# Nanobody Mutations Against a Sel1 Repeat Protein: R32, K53, F103 and Their Neighbors

The surface in question is mostly helical, with a greasy patch in the middle, polar side chains around it and acidic residues near its edges. It belongs to a Sel1 repeat family protein from Acinetobacter, and the binder covering it is a nanobody, a single antibody domain that reaches its target with three loops, CDR1, CDR2 and CDR3.

Target sequence: MAFAINDLDTGLKAYYQKNYKVAFDSFEKSAKAGYSFSQNEYGLLFAEGLGVEQDYYKAYAWISVAAETENDQAIKNLKNFTQIFNIQEMKKAKELANQYKTLYLK

Starting binder sequence: QVQLQESGGGLVQAGGSLRLSCAASGNIDSIRATGWYRQAPGKERELVASITRGGNTDYADSVKGRFTISRDNAKNTVYLQMNSLKPEDTAVYYCAAARNVLFGPGGGLEFRVTYWGQGTQVTVSS

The predicted pose of the binder on its target:
């Protein structure tokens, strides 16, 4: 728990300094530790390709984990994916999101 | 890596109709939204209509009820049906496609055009 909080703080500082690779690595640790703020921010890094190759499926999956614990920004972000995915892509994204929920919602 | 080919422009009398087509080729699976912009002489380019990959449509107030955007996925083509045309609709019409959208703070999407067509002239006479 203490290390995951430090990774969140490190990720935020790096993000505001536009050091996106450090932000990515730090948010990864805190997102996997269960912090919904980090899960949403980590997902947005994938959506925009910041510090990582752009990947809307991984973005959807991480933001879905954050939304399960009622992160308001994550819930709003999920609605955007209904516009940018077709039906088949949405099914694929939901399947990945279900896997992430199994792994990271405990 | 996406090419957009517009067609269907021309001269039409007020009250008439035209259908514009925008055929996309190349890496079309990367397109998240397609839209039509127009630019009248002496004016800035403005969004007329858009359709997202998920099928959501949006229209400028000035064309709502008269213009319809649609998509044929088999032909990778987006259409703009323009009915009840007015002289004020005279402009060069551009097809535009976006690979990326920005997630706004309020949960809205910002359409970031990545590819432009070369434009097709629509002229509506009195």
């Amino acid at each position: 728990m203490a290390f995951a909080i430090n990774d969140l703080d490190t990720g935020l500082k790096a993000y505001y300094q536009k050091n996106y690779k450090v932000a990515f690595d730090s948010f990864e640790k805190s997102a996997k530790a269960g912090y919904s703020f980090s899960q949403n921010e980590y997902g947005l890094l994938f959506a925009e390709g910041l510090g990582v190759e752009q990947d809307y499926y991984k973005a959807y999956a991480w933001i879905s984990v954050a939304a399960e614990t009622e992160n308001d920004q994550a819930i709003k972000n999920l609605k955007n994916f209904t516009q940018i995915f077709n039906i088949q892509e949405m099914k694929k994204a939901k399947e990945l999101a279900n896997q992430y929920k199994t792994l990271y919602l405990k | 890596q996406v090419q957009l080919q517009e067609s269907g422009g021309g001269l039409v009398q007020a009250g008439g109709s035209l259908r514009l087509s925008c055929a996309a080729s190349g890496n079309i699976d990367s397109i998240r939204a397609t839209g039509w912009y127009r630019q009248a002489p002496g004016k800035e380019r403005e969004l007329v209509a858009s359709i997202t990959r998920g099928g959501n449509t949006d229209y400028a107030d000035s064309v709502k009820g008269r213009f319809t955007i649609s998509r044929d996925n088999a032909k990778n083509t987006v259409y703009l049906q323009m009915n009840s045309l007015k002289p004020e609709d005279t402009a060069v019409y551009y097809c535009a496609a976006a690979r990326n959208v920005l997630f706004g703070p309020g949960g809205g999407l910002e359409f970031r055009v990545t590819y432009w067509g070369q434009g097709t002239q629509v002229t509506v006479s009195s």

Everything said here about structure or binding comes from computer prediction, and none of it has been measured. Residue numbers simply count along each chain, so they do not follow an antibody numbering scheme.

In the starting model, CDR1 and CDR2 of the binder lie over the target's Q83, I84 and E89. Binder R32 and R53 both pair their positive charge with the acidic E89, while binder T52, G54 and N56 gather around Q83. CDR3 covers the rest: binder F103 sits among the target's L44, N77, N80 and F81, binder L102 lies against E48, and binder L109 rests on N80 and Q83.

Each round mutates the parent sequence, meaning the best design so far. A mutation is carried forward only if the new design is predicted to be better.

## Round 1: R53G

Predict the consequence of R53G, in CDR2 of the binder, for target engagement.

Result: Probably much weaker engagement. The parent sequence stays as it is.

In the parent sequence, R53 forms a salt bridge with the target's E89, lies against I84 and E89, and shares a backbone-to-backbone hydrogen bond with Q83. With G53, the model no longer settles on a trustworthy placement of the binder. Glycine has no side chain, so the likely cause is the loss of the positive charge facing E89.

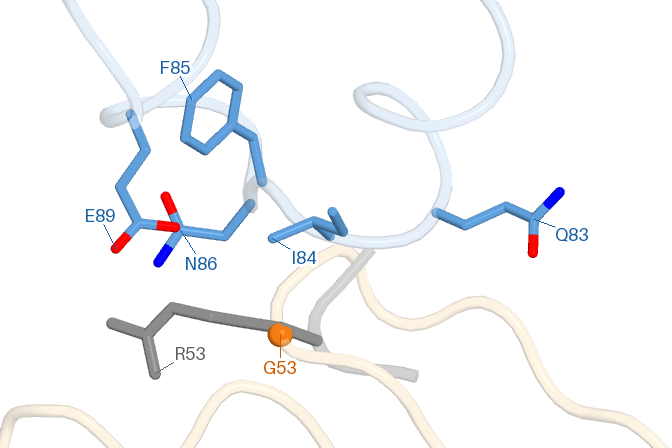
R53G in close-up, with the old side chain in gray, the new residue in orange and the target's Q83, I84, F85, N86 and E89 in blue. Each close-up shows one of several predicted models, with close polar atoms joined by dashes; the text follows the consensus of the predictions, so the two can differ.

## Round 2: D29K, L109R

Assume D29K in CDR1 and L109R in CDR3 were introduced together. Is binding to the target predicted to drop?

Result: Yes, it is predicted to drop, and by a lot. Neither mutation is kept.

D29 makes only slight contact with the target's E89, whereas L109 rests on N80 and Q83. With both changed, no dependable docked arrangement emerges. Arginine is longer than leucine and charged, so it may fit poorly at position 109, but the two mutations are not tested apart.

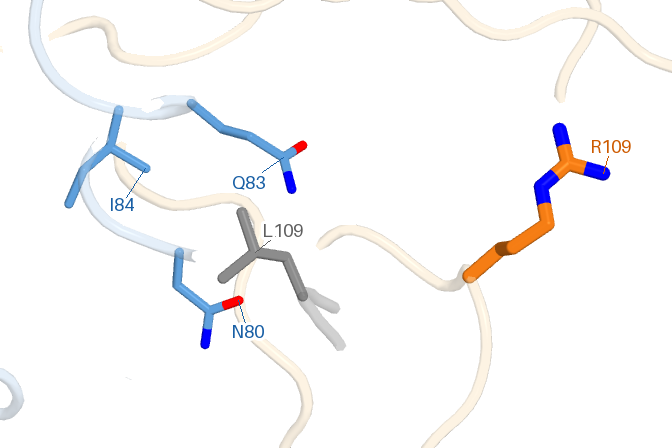
L109R in close-up, laid onto the earlier design's pose, with the target's N80, Q83 and I84.

## Round 3: G54R, R99Y

Should the pair G54R, in CDR2, and R99Y, in CDR3, be avoided?

Result: Yes, binding is predicted to drop sharply. The parent sequence is unchanged.

G54 shares a backbone-to-backbone hydrogen bond with the target's Q83, and R99 just grazes Y56. The altered design gives no reliable pose. A bulky arginine in place of glycine may crowd the close approach to Q83, though R99Y could also contribute.

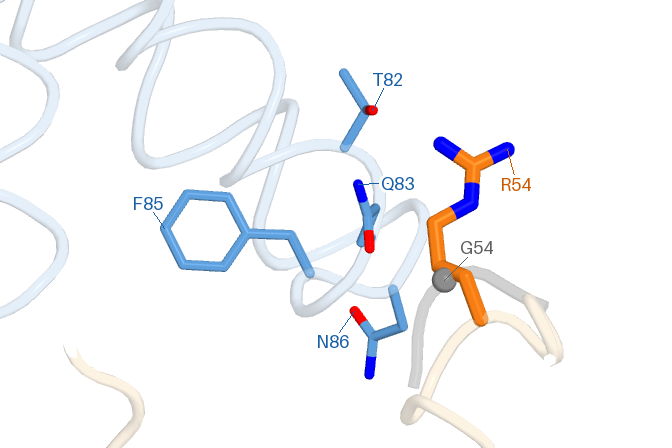
G54R in close-up, with the target's T82, Q83, F85 and N86.

## Round 4: R53K

Does R53K, in CDR2, make this binder a weaker binder of the target?

Result: No, a stronger one is predicted. K53 joins the parent sequence.

K53 keeps everything R53 has: the salt bridge with the target's E89, the contacts with I84 and E89, and the backbone-to-backbone hydrogen bond with Q83. It also gains contact with N86. Lysine preserves the positive charge that E89 appears to call for, and the added contact with N86 may account for the improvement.

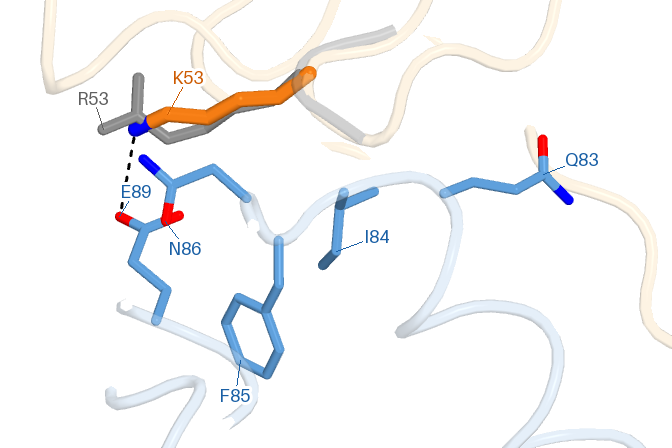
R53K in close-up, with the target's Q83, I84, F85, N86 and E89.

## Round 5: L102Y, G108N

Predict the consequence of L102Y and G108N, both in CDR3, for target engagement.

Result: Probably stronger engagement. Both mutations are carried forward.

Y102 lies against the target's E48, just as L102 did, and residue 108 makes only a marginal contact with N80 before and after. The visible gain is elsewhere: the binder's F111 now touches I84. That may help, but the contacts do not show which mutation matters.

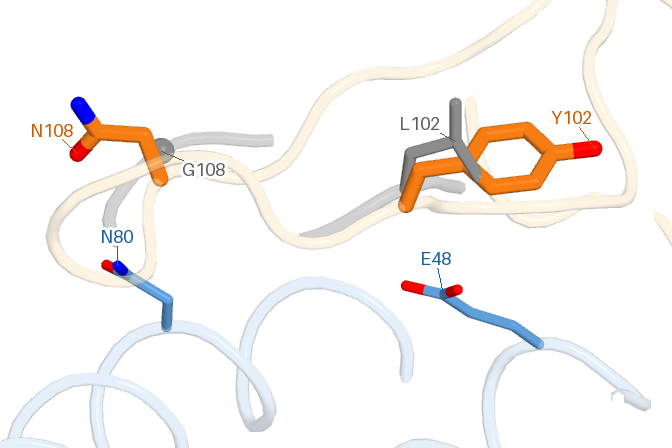
L102Y and G108N in close-up, with the target's E48 and N80.

## Round 6: K53S, N56T

Assume K53S and N56T, both in CDR2, were introduced. Is binding to the target predicted to drop?

Result: Yes, a large drop is predicted. The parent sequence keeps K53 and N56.

K53 forms the salt bridge with the target's E89 and also touches N86, while N56 rests on Q83. After the change, the model cannot place the binder with confidence. Serine is short and uncharged, so it cannot replace lysine's attraction to E89. That is the likelier reason, but N56T is not ruled out.

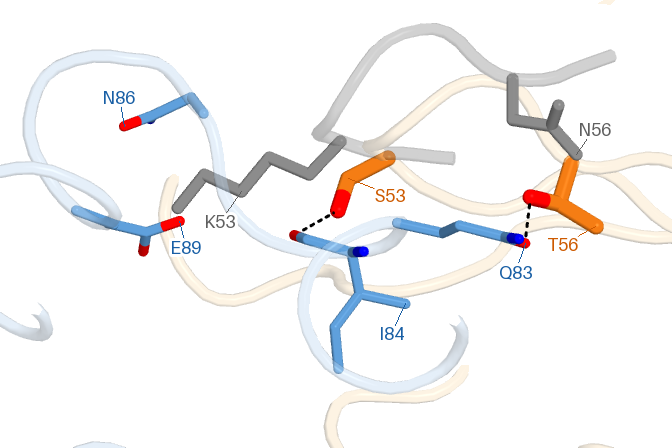
K53S and N56T in close-up, with the target's Q83, I84, N86 and E89.

## Round 7: L109I, V113Y

Should L109I and V113Y, both in CDR3, be avoided?

Result: No, together they are predicted to boost binding. Both enter the parent sequence.

I109 keeps the contacts L109 had with the target's N80 and Q83, and position 113 has no lasting contact with the target in either form. Around them, F103 gains I84, while Y102 loses its firm hold on E48 and F111 lets go of I84. This mixed exchange does not clearly explain the gain. At most, it shows that isoleucine's similar greasy side chain suits the same spot.

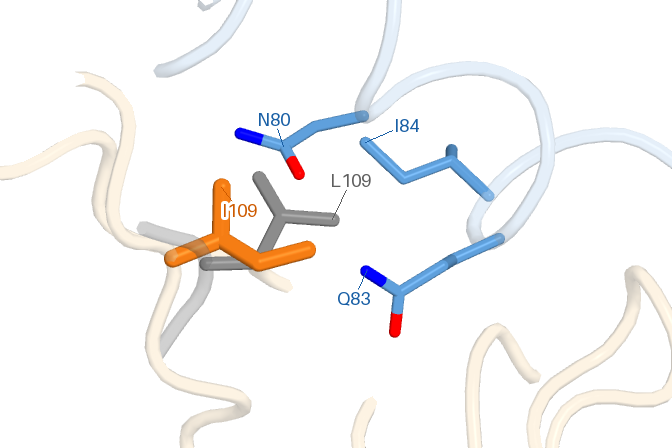
L109I in close-up, with the target's N80, Q83 and I84.

## Round 8: P105E, G107A

Does combining P105E and G107A, both in CDR3, make this binder a weaker binder of the target?

Result: Yes, weaker by prediction. Neither mutation is kept.

P105 has a faint contact with the target's Q73, which E105 loses. A107 retains the backbone hydrogen bond to N80 that G107 makes, and even adds contact with K76. The listed contacts therefore do not account for the decline, and the pair cannot be separated.

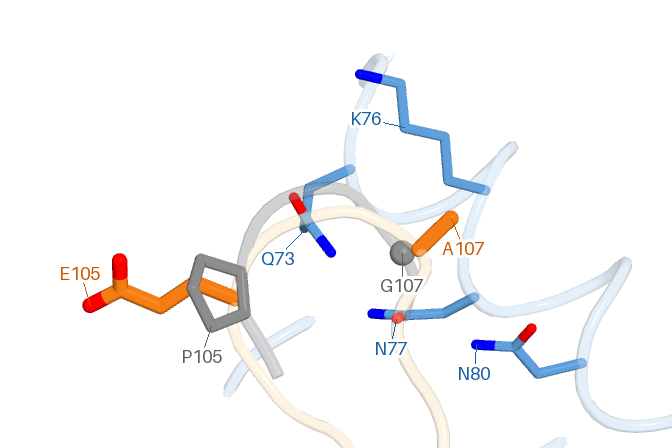
G107A and P105E in close-up, with the target's Q73, K76, N77 and N80.

## Round 9: R32Y, G104V

Predict the consequence of R32Y, in CDR1, and G104V, in CDR3, for target engagement.

Result: Probably far weaker engagement. The parent sequence keeps R32 and G104.

R32 touches the target's Y56 and I84, forms a salt bridge with E89, and uses its side chain to hydrogen-bond the backbone of I84. Y32 keeps only the contacts with Y56 and I84. The binder's R99 also loses its backbone hydrogen bond to Y56, and G104V gives up a slight touch on Q73. New contacts from F103 to E48 and from F111 to I84 do not compensate. Losing the charge opposite E89 is the probable main cost, with G104V as a possible contributor.

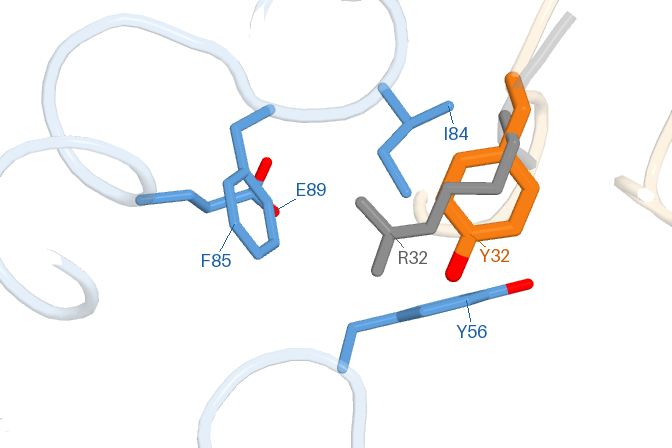
R32Y in close-up, with the target's Y56, I84, F85 and E89.

## Round 10: R99Y, F103Y

Assume R99Y and F103Y, both in CDR3, were introduced. Is binding to the target predicted to drop?

Result: Yes, it is predicted to drop. Both mutations are set aside.

F103 sits among the target's L44, A47, N77, F81 and I84. Y103 keeps the first three but loses F81 and I84, gaining E48 through contact and a backbone hydrogen bond. Y99 preserves the backbone hydrogen bond to Y56 made by R99. Tyrosine's added polar group may be less welcome than plain phenylalanine in this greasy patch, though R99Y may share the blame.

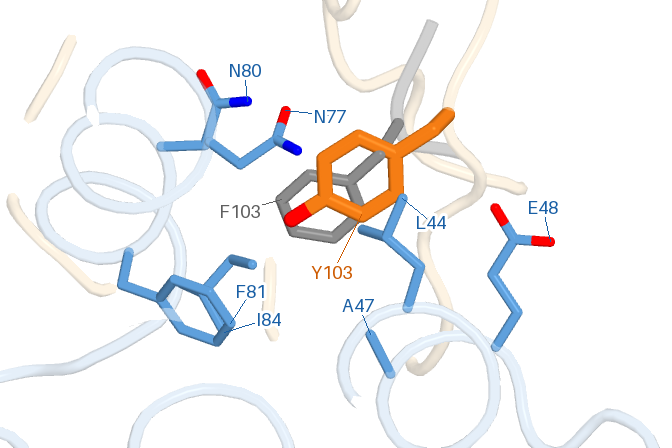
F103Y in close-up, with the target's L44, A47, E48, N77, N80, F81 and I84.

## Round 11: Y102F

Should Y102F, in CDR3, be avoided?

Result: Not necessarily; it is predicted to be about neutral. With no clear gain, the parent sequence keeps Y102.

Both Y102 and F102 make only light contact with the target's E48. F103 picks up a backbone hydrogen bond to E48, without a matching predicted benefit. Since the two side chains differ only by a hydroxyl group, that group seems to matter little here.

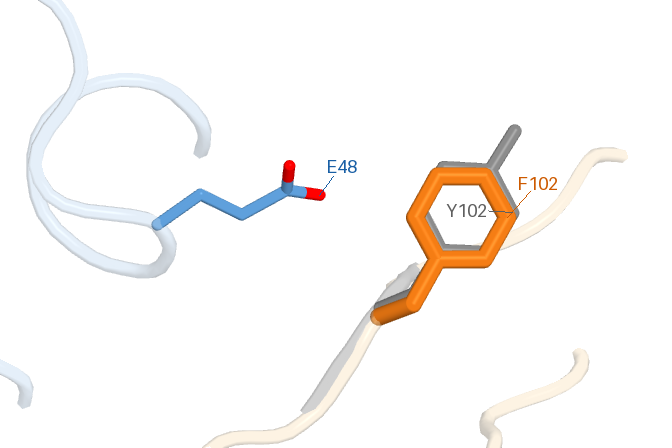
Y102F in close-up, with the target's E48.

## Round 12: F103V, N108H

Does the pair F103V and N108H, both in CDR3, make this binder a weaker binder of the target?

Result: Yes, a weaker one is predicted. F103 and N108 remain.

Of the five target residues F103 touches, V103 keeps only L44, although it gains a backbone hydrogen bond to E48. Position 108 still only grazes N80. Further off, K53 loses its backbone-to-backbone hydrogen bond with Q83. Valine is smaller than phenylalanine and probably fills the greasy patch less well, but N108H cannot be excluded.

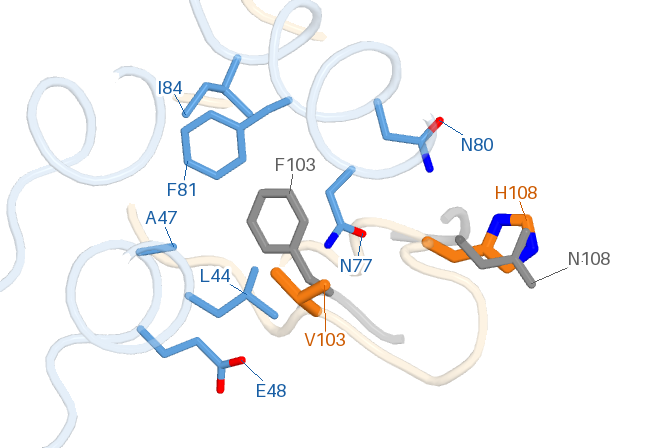
F103V and N108H in close-up, with the target's L44, A47, E48, N77, N80, F81 and I84.

## Round 13: F103Y, I109V

Predict the consequence of F103Y and I109V, both in CDR3, for target engagement.

Result: Probably much weaker engagement. The parent sequence stands.

F103 covers the target's L44, A47, N77, F81 and I84, and I109 rests on N80 and Q83. With both altered, the predicted docking becomes unreliable, so there are no new contacts to interpret. Each mutation is modest in size, and a combined loosening of the greasy contacts is only a possibility.

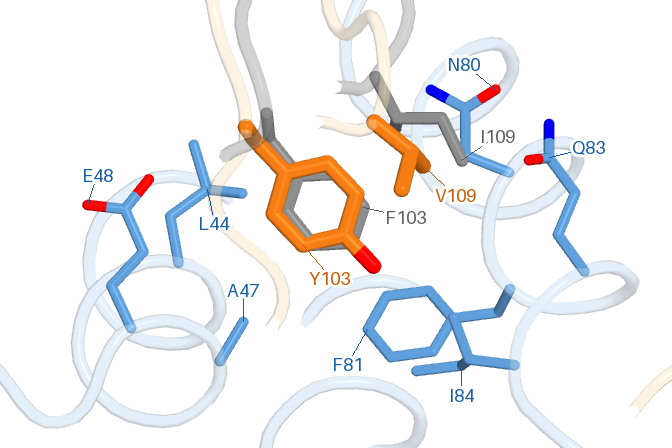
F103Y and I109V in close-up, with the target's L44, A47, E48, N80, F81, Q83 and I84.

## Round 14: T52F, Y102R

Assume T52F, in CDR2, and Y102R, in CDR3, were introduced. Is binding to the target predicted to drop?

Result: Yes, it is predicted to drop. Neither mutation is carried forward.

T52 touches the target's Q83 and hydrogen-bonds its backbone through the side chain. F52 still touches Q83 but cannot make that bond, because its side chain has no polar group. N56 and I109 also lose contact with Q83. R102, like Y102, only skims E48. The lost hydrogen bond is a plausible cause, not an isolated one.

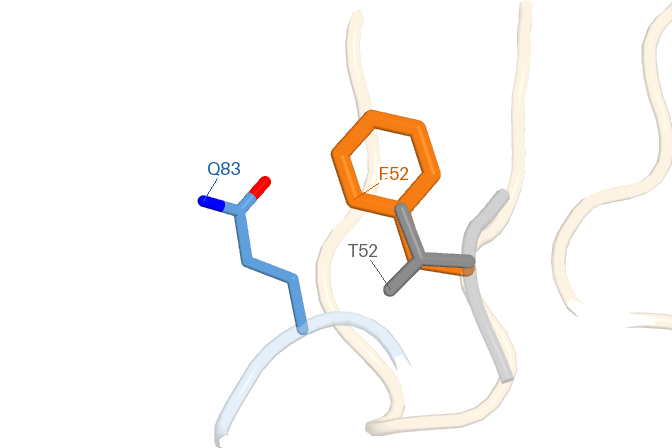
T52F in close-up, with the target's Q83.

## Round 15: G106Y, F111H

Should G106Y and F111H, both in CDR3, be avoided?

Result: Yes, together they are predicted to cut binding severely. G106 and F111 stay.

G106 makes a backbone hydrogen bond to the target's Q73, and Y106 is left with a passing touch. Position 111 merely brushes Q83 in both forms, while V101 gains contact with Y56. Tyrosine's bulk may keep the loop from approaching as glycine does, although F111H remains a possible factor.

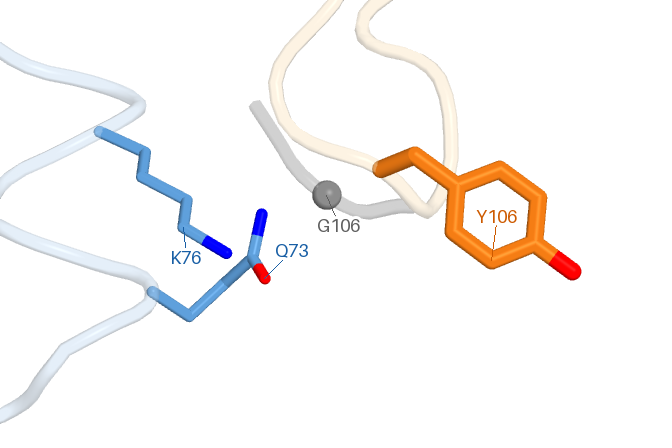
G106Y in close-up, with the target's Q73 and K76.

## Round 16: G54S, R99Y

Does combining G54S, in CDR2, with R99Y, in CDR3, make this binder a weaker binder of the target?

Result: Yes, weaker by prediction. The parent sequence is retained.

S54 keeps the backbone-to-backbone hydrogen bond with the target's Q83, and its side chain adds hydrogen bonds to the backbone of T82 and Q83. Y99 keeps the backbone hydrogen bond to Y56. Elsewhere, F103 loses I84 and I109 loses Q83, while F111 gains I84. The local gains are evidently not enough, and the contacts leave the reason uncertain.

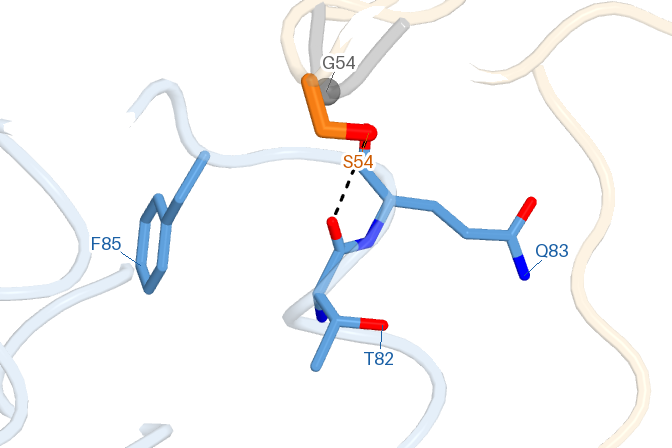
G54S in close-up, with the target's T82, Q83 and F85.

## Round 17: K53G, N56S

Predict the consequence of K53G and N56S, both in CDR2, for target engagement.

Result: Probably far weaker engagement. K53 and N56 are kept.

G53 holds on to the backbone-to-backbone hydrogen bond with the target's Q83 but loses the salt bridge with E89 and the contacts with N86 and E89. S56 only brushes Q83, where N56 rests firmly. The backbone bond alone seems insufficient without lysine's charge, and the weaker contact at position 56 may add to the loss.

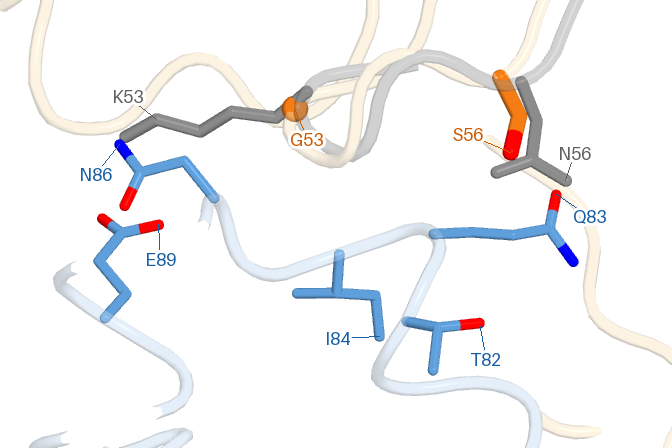
K53G and N56S in close-up, with the target's T82, Q83, I84, N86 and E89.

## Round 18: R32M, I109Y

Assume R32M, in CDR1, and I109Y, in CDR3, were introduced. Is binding to the target predicted to drop?

Result: Yes, a large drop is predicted. Both mutations are rejected.

M32 still touches the target's Y56 and I84 but loses the salt bridge with E89 and the side-chain hydrogen bond to the backbone of I84. Y109 stays on N80, exchanges its contact with Q83 for a hydrogen bond, and adds I84. K53 also loses its backbone-to-backbone hydrogen bond with Q83. Methionine is uncharged and cannot answer E89, which probably matters most, though I109Y is not cleared.

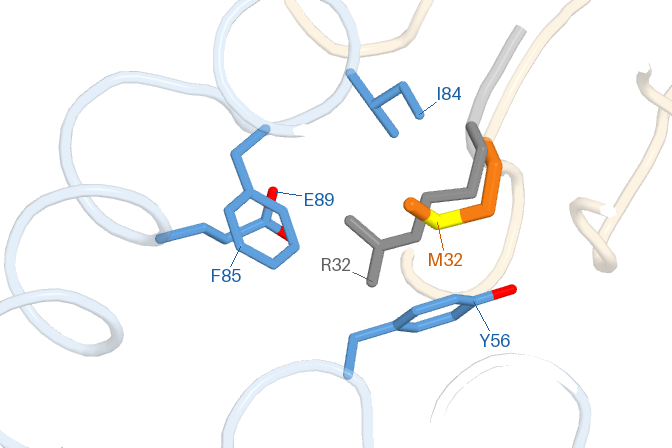
R32M in close-up, with the target's Y56, I84, F85 and E89.

## The Best Design: R53K, L102Y, G108N, L109I, V113Y

The best design is the parent sequence as it stands after L109I and V113Y. It carries five mutations and is predicted to be far better than the starting binder, with a confidently modelled interface.

Final binder sequence: QVQLQESGGGLVQAGGSLRLSCAASGNIDSIRATGWYRQAPGKERELVASITKGGNTDYADSVKGRFTISRDNAKNTVYLQMNSLKPEDTAVYYCAAARNVYFGPGGNIEFRYTYWGQGTQVTVSS

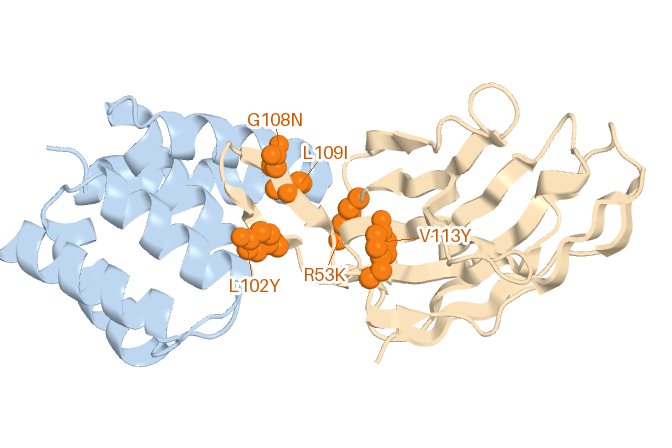
The whole final complex, with the target in pale blue, the binder in pale orange and the side chains that differ from the start shown as orange spheres.

## What This Target Wants from a Binder

The predictions favor positive charge opposite the target's E89. At position 53, lysine is predicted to be better than arginine, and glycine alone is enough to cause a large predicted loss. Serine fares badly there too, alongside N56T. At position 32, tyrosine and methionine keep the contacts with Y56 and I84 yet both do far worse, so arginine looks important, though each was tried with a partner.

The greasy patch around L44, A47, F81 and I84 appears to want phenylalanine at position 103. Tyrosine and valine both accompany predicted losses, always with a second mutation present. Position 109 accepts leucine or isoleucine against N80 and Q83. Arginine, valine and tyrosine all appear in designs predicted to be much weaker, again never alone.

Around Q83, the safest course is to keep T52, G54 and N56, since every design that changes one of them is predicted to be worse. G106 and G107 likewise look best left as glycine. None of these five positions is tested by itself. R99Y appears in three weaker designs, always in company, so it is a poor bet but not a proven culprit.

Position 102 is more forgiving: tyrosine and phenylalanine are predicted to perform about equally. The main things to avoid are removing the charges that face E89, shrinking F103 or making it more polar, and adding bulk at the glycines that lie close to the target.